Antibody substitutions against a Tol-Pal thioesterase

The binder, an antibody Fv, covers a patch of strands, loops and helix on the Tol-Pal system-associated acyl-CoA thioesterase from Hyphomicrobiales. Arginines and a lysine lie there among small residues such as alanine and threonine.

Target: MSEQTPPHLFSIRVYYEDTDFSGIVYHANYLRFIERARTEMLRDADLHQGEIHAGGKVFFVVARMSIEFLRPARMDDLLAVETRVLKLTAATLELDQRVKKGDEILFTAKVLIAAVSGGRACRIPREVREKLSPPA

Starting binder: VH: QVQLVQSGAEVKKPGASVKVSCKAFGYTFYDYIVHWVRQAPGQGLEWVGWIDYDDGDTRYAQKFQGRVTMTRDTSISTAYMELSRLRSDDTAVYYCARLMLELLVDAFAYWGQGTMVTVSS VL: DIQMTQSPSSVSASVGDRVTIACQASQSISNDLNWYQQRPGKAPQLLIYKASSLLSGVPSRFSGSGSGTDFTLTINSLQPEDFATYYCQQSKPYPFTFGGGTKLEIK

Backbone model:
Amino acid sequence: MSEQTPPHLFSIRVYYEDTDFSGIVYHANYLRFIERARTEMLRDADLHQGEIHAGGKVFFVVARMSIEFLRPARMDDLLAVETRVLKLTAATLELDQRVKKGDEILFTAKVLIAAVSGGRACRIPREVREKLSPPA
Amino acid sequence: QVQLVQSGAEVKKPGASVKVSCKAFGYTFYDYIVHWVRQAPGQGLEWVGWIDYDDGDTRYAQKFQGRVTMTRDTSISTAYMELSRLRSDDTAVYYCARLMLELLVDAFAYWGQGTMVTVSS
Amino acid sequence: DIQMTQSPSSVSASVGDRVTIACQASQSISNDLNWYQQRPGKAPQLLIYKASSLLSGVPSRFSGSGSGTDFTLTINSLQPEDFATYYCQQSKPYPFTFGGGTKLEIK
Repeated sequence: MSEQTPPHLFSIRVYYEDTDFSGIVYHANYLRFIERARTEMLRDADLHQGEIHAGGKVFFVVARMSIEFLRPARMDDLLAVETRVLKLTAATLELDQRVKKGDEILFTAKVLIAAVSGGRACRIPREVREKLSPPA
Repeated sequence: QVQLVQSGAEVKKPGASVKVSCKAFGYTFYDYIVHWVRQAPGQGLEWVGWIDYDDGDTRYAQKFQGRVTMTRDTSISTAYMELSRLRSDDTAVYYCARLMLELLVDAFAYWGQGTMVTVSS
Repeated sequence: DIQMTQSPSSVSASVGDRVTIACQASQSISNDLNWYQQRPGKAPQLLIYKASSLLSGVPSRFSGSGSGTDFTLTINSLQPEDFATYYCQQSKPYPFTFGGGTKLEIK
């Protein structure tokens, strides 16, 4: 099977504010969970979006996302967000993100991130490429 | 309107070196990588490598490692490819090419006109 | 290195014909495949990227399909300006590699 690098892991506790009237996580909040996970993946790689943004005026934006809602999460659930880098191109980073409760997958996403500067696609900064690329 | 303009044709003897230039014209560029691709007469296309115009980083195809050197001069928006210890089978048209990053994939949307390099005794 | 194999190496066709060109990768490249047109004496020009996406300005008679290892370029209703050599190219791992080309000739 795959010998892939282990995914980045980020823990989220579901709070009342994340749920709707029924006590189930409102589906849009999964997007917020995976956004936080992407931010923490960069932080753990010693990449700070504030510094990248300020230093090079490069923004990372979601260009495309496909998602599946598989099972609900509830108040007080402890969730794990798994993030894997699938591919890097000159201007894009493709990610596989999964929200899990234990071994149970609740939500999946394929996320295409694009580097943007001045309103146009630009090259991913070298620092980011080097830290997120698999070894040569 | 991105334009890539290359230096003129060169005739060299075996064992010599050649340096081909590629000057970029147009509005502000957001992709700094310049690729080099060659085509022997009557033959297909072969990727040589790339240079990151901004920081000078390079990557070469294994076949050319040790014989190719890519450099740039940021003051005149020009990238260079130098191929040393030339052989007759290095006779080819050498193209510079660049990605169109808006496509969000690695595809060569911009090409120079090509530089014919002829290696003959 | 990923070997790209094109077939046929040449094809003769008439204006109005439908022409199909095949490209095969030695291992999966997902949909990271581009198609180029090269007219005699000119640099290649990008037609199709990511296997099936038409570059802006390319006529709709061109289409691309396939993923994994098998890809196809189709030209519907061939026009006089389409007589050229066509190359596929993979952009998944370095070194980027090209197919051997398919020369499209007028019958």

All structures and outcomes here come from a prediction model, not from measurement, and real binding may differ. Numbering is sequential along each chain. H: and L: mark the binder's heavy and light chains, and target residues have no prefix. Each candidate is made from the baseline, the best design so far, and compared with it.

What does H:E102N do in CDR-H3, where the glutamate forms a salt bridge with R120?

Prediction: The substitution is computed to be strongly unfavorable. The model cannot place the candidate reliably, perhaps because asparagine is shorter and has no charge to pair with arginine.

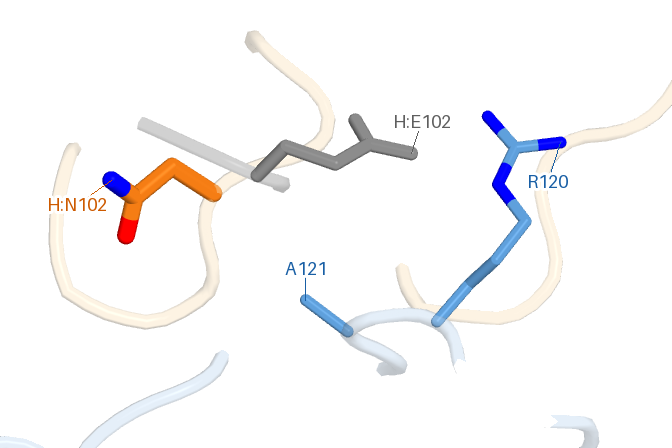
H:E102N overlaid on the baseline pose near R120 and A121, with the old side chain gray, the new one orange and target residues blue. In every panel, a dashed line is a polar contact in that particular model; a bond that most other predictions lack is treated as absent in the text.

How does H:L101I fare, given that this CDR-H3 leucine rests against A91, A121 and C122?

Prediction: The candidate is predicted to bind far worse, and its contacts are uncertain. Both residues are hydrophobic, so shape is the likely issue: isoleucine branches closer to the backbone.

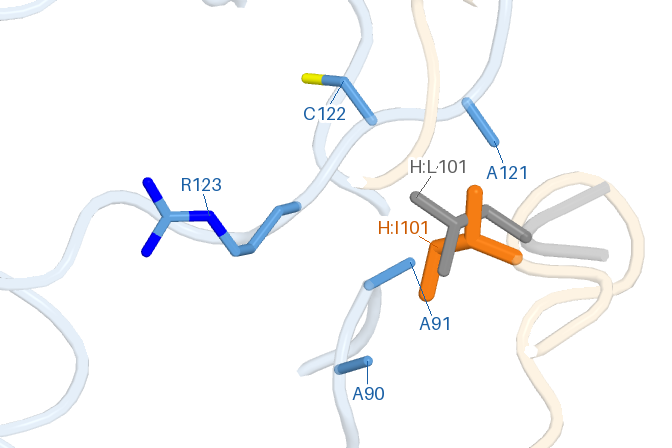
H:L101I overlaid on the baseline pose near A91, A121 and C122.

What follows from H:D55Q in CDR-H2, where the aspartate pairs with R126?

Prediction: It is inferior by the score. No dependable pose emerges, but a neutral amide cannot keep the salt bridge, which may explain the decline.

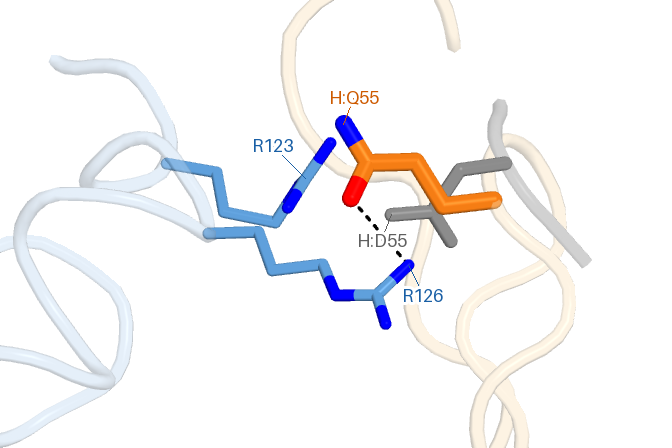
H:D55Q with R123 and R126.

What about H:Y30F/H:L101W? The CDR-H1 tyrosine lies against R120 and C122 and bonds backbone to backbone with R123, while the leucine touches A91, A121 and C122.

Prediction: The pair is computed to be very unfavorable, with no settled placement. Tryptophan may be too bulky here, though neither substitution is tested alone.

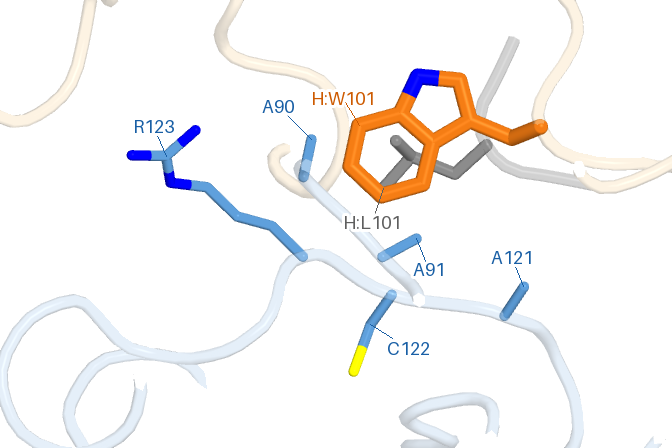
H:L101W with A91, A121 and C122.

How does H:D106E/L:D32Y compare? H:D106 in CDR-H3 touches T89 and hydrogen-bonds to the A90 backbone, and L:D32 in CDR-L1 forms a salt bridge with K87.

Prediction: Predicted binding is much worse, and the pose is unreliable. A longer acid could misalign the hydrogen bond, and tyrosine gives up a charge pair. Either could matter.

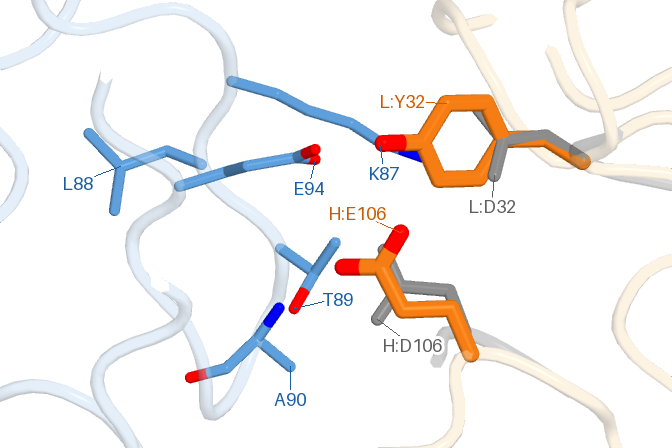
H:D106E/L:D32Y overlaid on the baseline pose near K87, T89 and A90.

What happens with H:Y53T, at a CDR-H2 position with no consistent target contact?

Prediction: This candidate is superior by the score and becomes the baseline. Threonine only grazes R123, while the H:Y30 backbone makes a new hydrogen bond to that arginine. Removing the ring may let its neighbors settle differently.

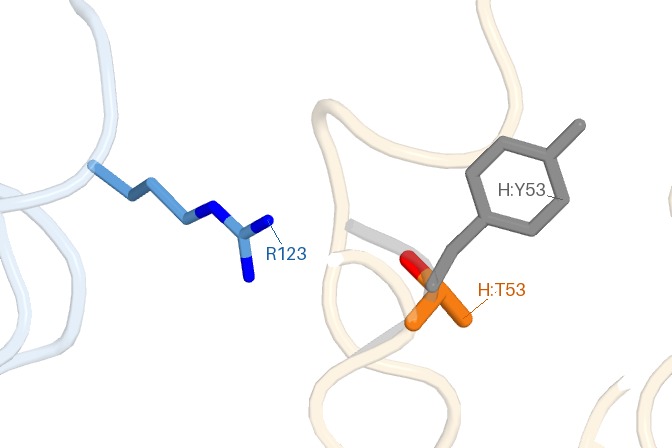
H:Y53T with R123.

What is the effect of H:L104P/L:D32P, replacing a CDR-H3 leucine against T92 and the aspartate paired with K87?

Prediction: It is far inferior by the score, and its interface is undetermined. Besides removing those side chains, the prolines may distort their loops.

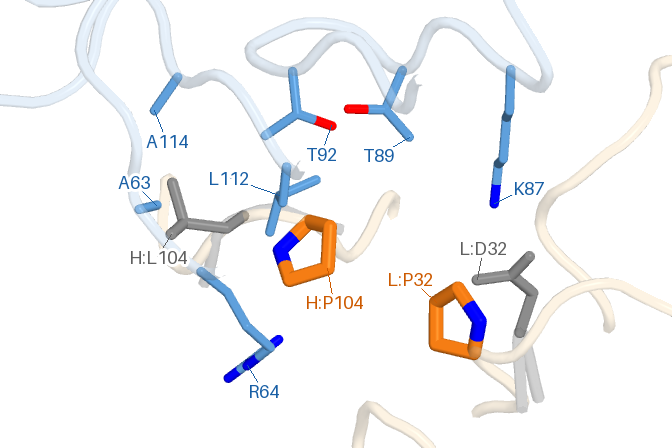
H:L104P/L:D32P overlaid on the baseline pose near K87 and T92.

Where does H:Y30T/H:D55Y rank? The tyrosine's backbone bonds to R123, and the aspartate lies against R126 in a salt bridge.

Prediction: The combination is computed to be highly unfavorable and cannot be positioned with confidence. Losing the acid is a plausible cause, as with H:D55Q, but the two effects are not separated.

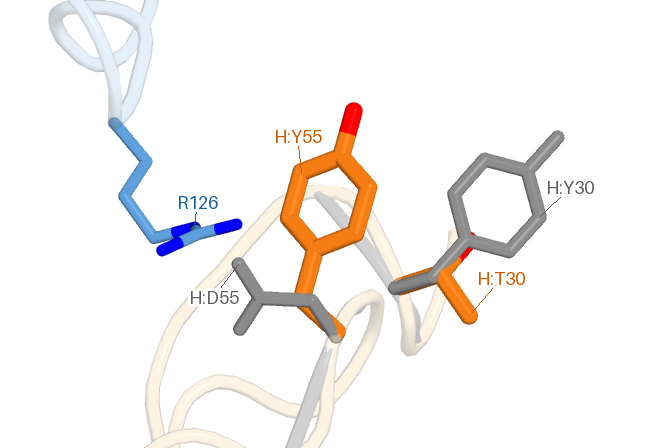
H:Y30T/H:D55Y overlaid on the baseline pose near R126.

What does H:D106L do, where the aspartate meets T89 and the A90 backbone?

Prediction: The candidate is predicted to bind much worse, with uncertain contacts. Leucine's side chain cannot accept a hydrogen bond. A need for a short, precisely placed acceptor would also fit the candidate containing H:D106E.

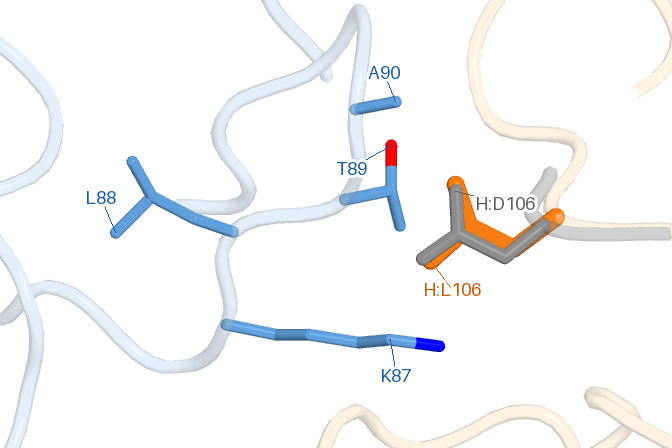
H:D106L overlaid on the baseline pose near T89 and A90.

How does H:L101R/H:L104I fare? The first leucine now touches A91, C122 and R123, and the second touches T92.

Prediction: By the score it is greatly inferior, and no trustworthy pose results. Arginine may be repelled by the target's own arginines, and isoleucine may fit poorly against T92.

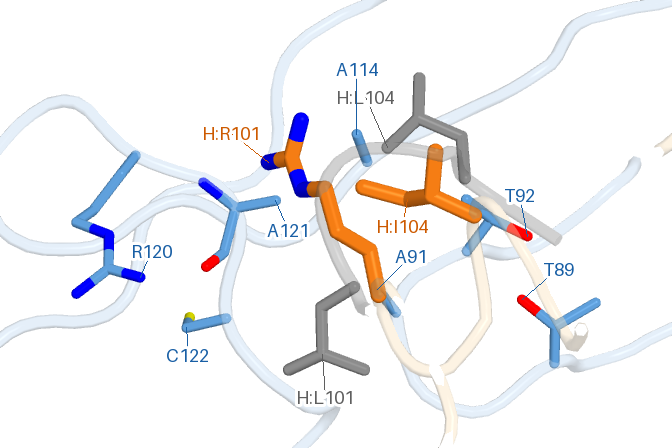
H:L101R/H:L104I overlaid on the baseline pose near A91, T92, R120 and C122.

What comes of H:D52P/L:D32Y? H:D52 in CDR-H2 forms salt bridges with R123 and R129, as L:D32 does with K87.

Prediction: This pair is computed to be strongly unfavorable. Its placement is unresolved, possibly because both chains lose an acid facing a positive charge.

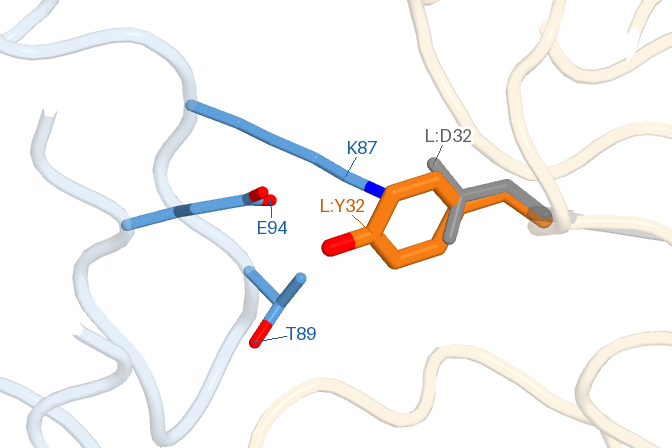
L:D32Y overlaid on the baseline pose near K87, T89 and E94.

What about H:I33D in CDR-H1, where isoleucine lightly brushes R123?

Prediction: Binding is predicted to be far worse, and the pose is doubtful. So slight a contact does not explain the drop, though isoleucine might support the antibody's own loops.

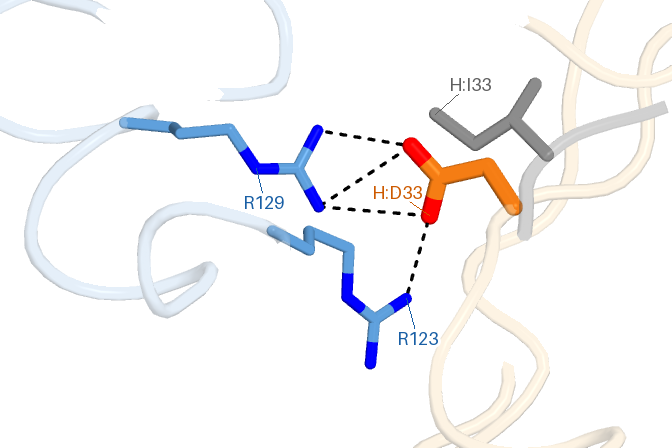
H:I33D with R123 and R129.

How does H:D57G compare? This CDR-H2 aspartate touches R126, pairs with R129 and sits near the negative E130.

Prediction: It is about level by the score, so the baseline keeps aspartate. Glycine makes no lasting contact, and lost attraction may be offset by relief from repulsion.

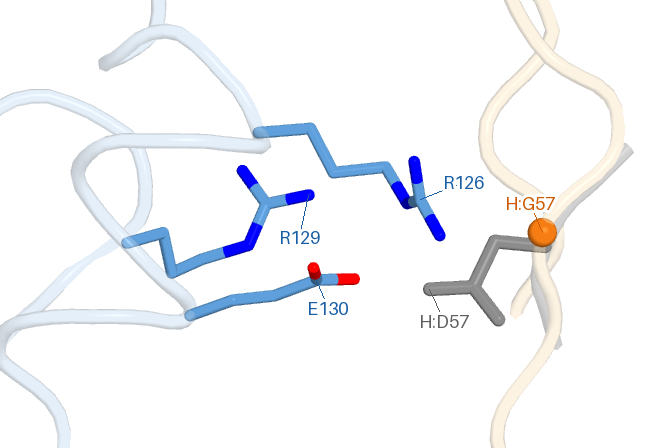
H:D57G with R126, R129 and E130.

What happens with H:Y30T/L:K92Y? The H:Y30 backbone bonds to R123, and the CDR-L3 lysine just reaches K87.

Prediction: The candidate is predicted to bind better, and both substitutions enter the baseline. L:Y92 lies against K87 and T89, while H:T30 grazes R123. H:D31 gains contact with C122 and a backbone-to-backbone bond with R123, and H:Y32 bonds to the A121 backbone. Packing is lost between H:D106 and T89 and between L:D32 and K87. Trading a positive charge near K87 for a ring may help, although neither substitution is isolated. The result also suggests that H:Y30T alone does not explain the earlier drop with H:D55Y.

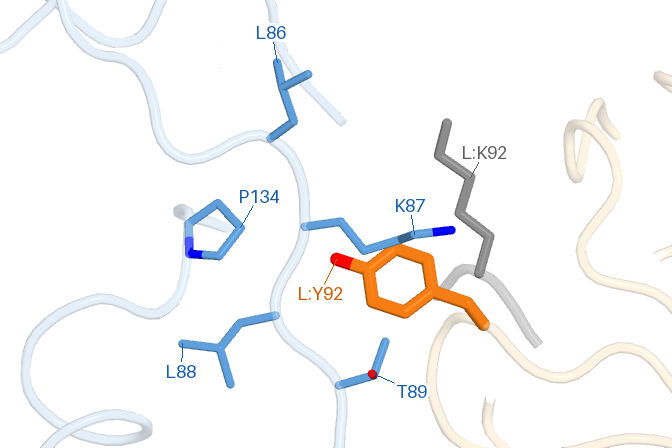
L:K92Y with K87, L88 and T89.

What does H:M100D do, at a CDR-H3 position without steady contact with the target?

Prediction: It is computed to be favorable and is kept. Aspartate makes no steady contact either, but the H:T30 backbone bonds to R123, H:E102 bonds to the A121 backbone, and H:D106 meets T89 again. The recent H:D31 and H:Y32 contacts disappear. The benefit may be indirect, through loop shape or added negative charge near a positive surface.

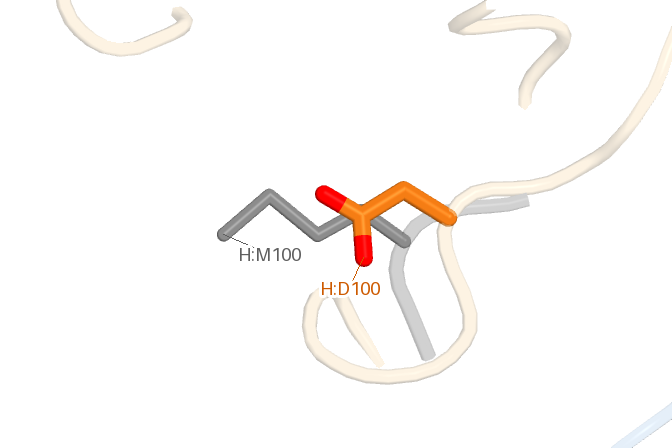
H:M100D, with no target residue close enough to draw.

The best design overall carries H:Y30T/H:Y53T/H:M100D/L:K92Y. It is predicted to bind far better than the start, with a confidently modelled interface.

Final binder: VH: QVQLVQSGAEVKKPGASVKVSCKAFGYTFTDYIVHWVRQAPGQGLEWVGWIDTDDGDTRYAQKFQGRVTMTRDTSISTAYMELSRLRSDDTAVYYCARLDLELLVDAFAYWGQGTMVTVSS VL: DIQMTQSPSSVSASVGDRVTIACQASQSISNDLNWYQQRPGKAPQLLIYKASSLLSGVPSRFSGSGSGTDFTLTINSLQPEDFATYYCQQSYPYPFTFGGGTKLEIK

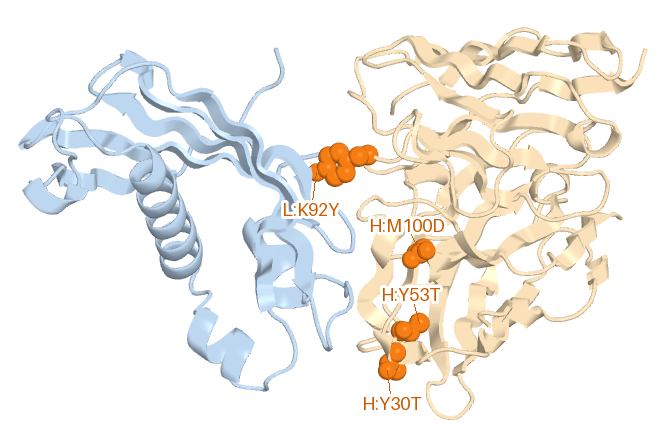
The final complex, with the target pale blue, the binder pale orange and side chains that differ from the start as orange spheres.

Against this target, the predictions favor acids facing the basic residues: H:D52 and H:D54 at R123, H:D55 at R126 and L:D32 at K87. They also favor glutamate at H:102 beside R120 and A121, and aspartate at H:106 for the A90 backbone, whereas H:D57 appears dispensable. Leucines at H:101 and H:104 supply packing against the target's small residues. Threonine is preferred at H:53 and aspartate at H:100, as is tyrosine at L:92, which ends against K87 and L88 but is tested only alongside H:Y30T.

The predictions argue against neutralizing the key acids, changing the shape or charge of H:L101, or putting proline at contact positions, though some of this evidence comes from paired substitutions. Negative charge is not favored everywhere: H:I33 is better kept than exchanged for aspartate.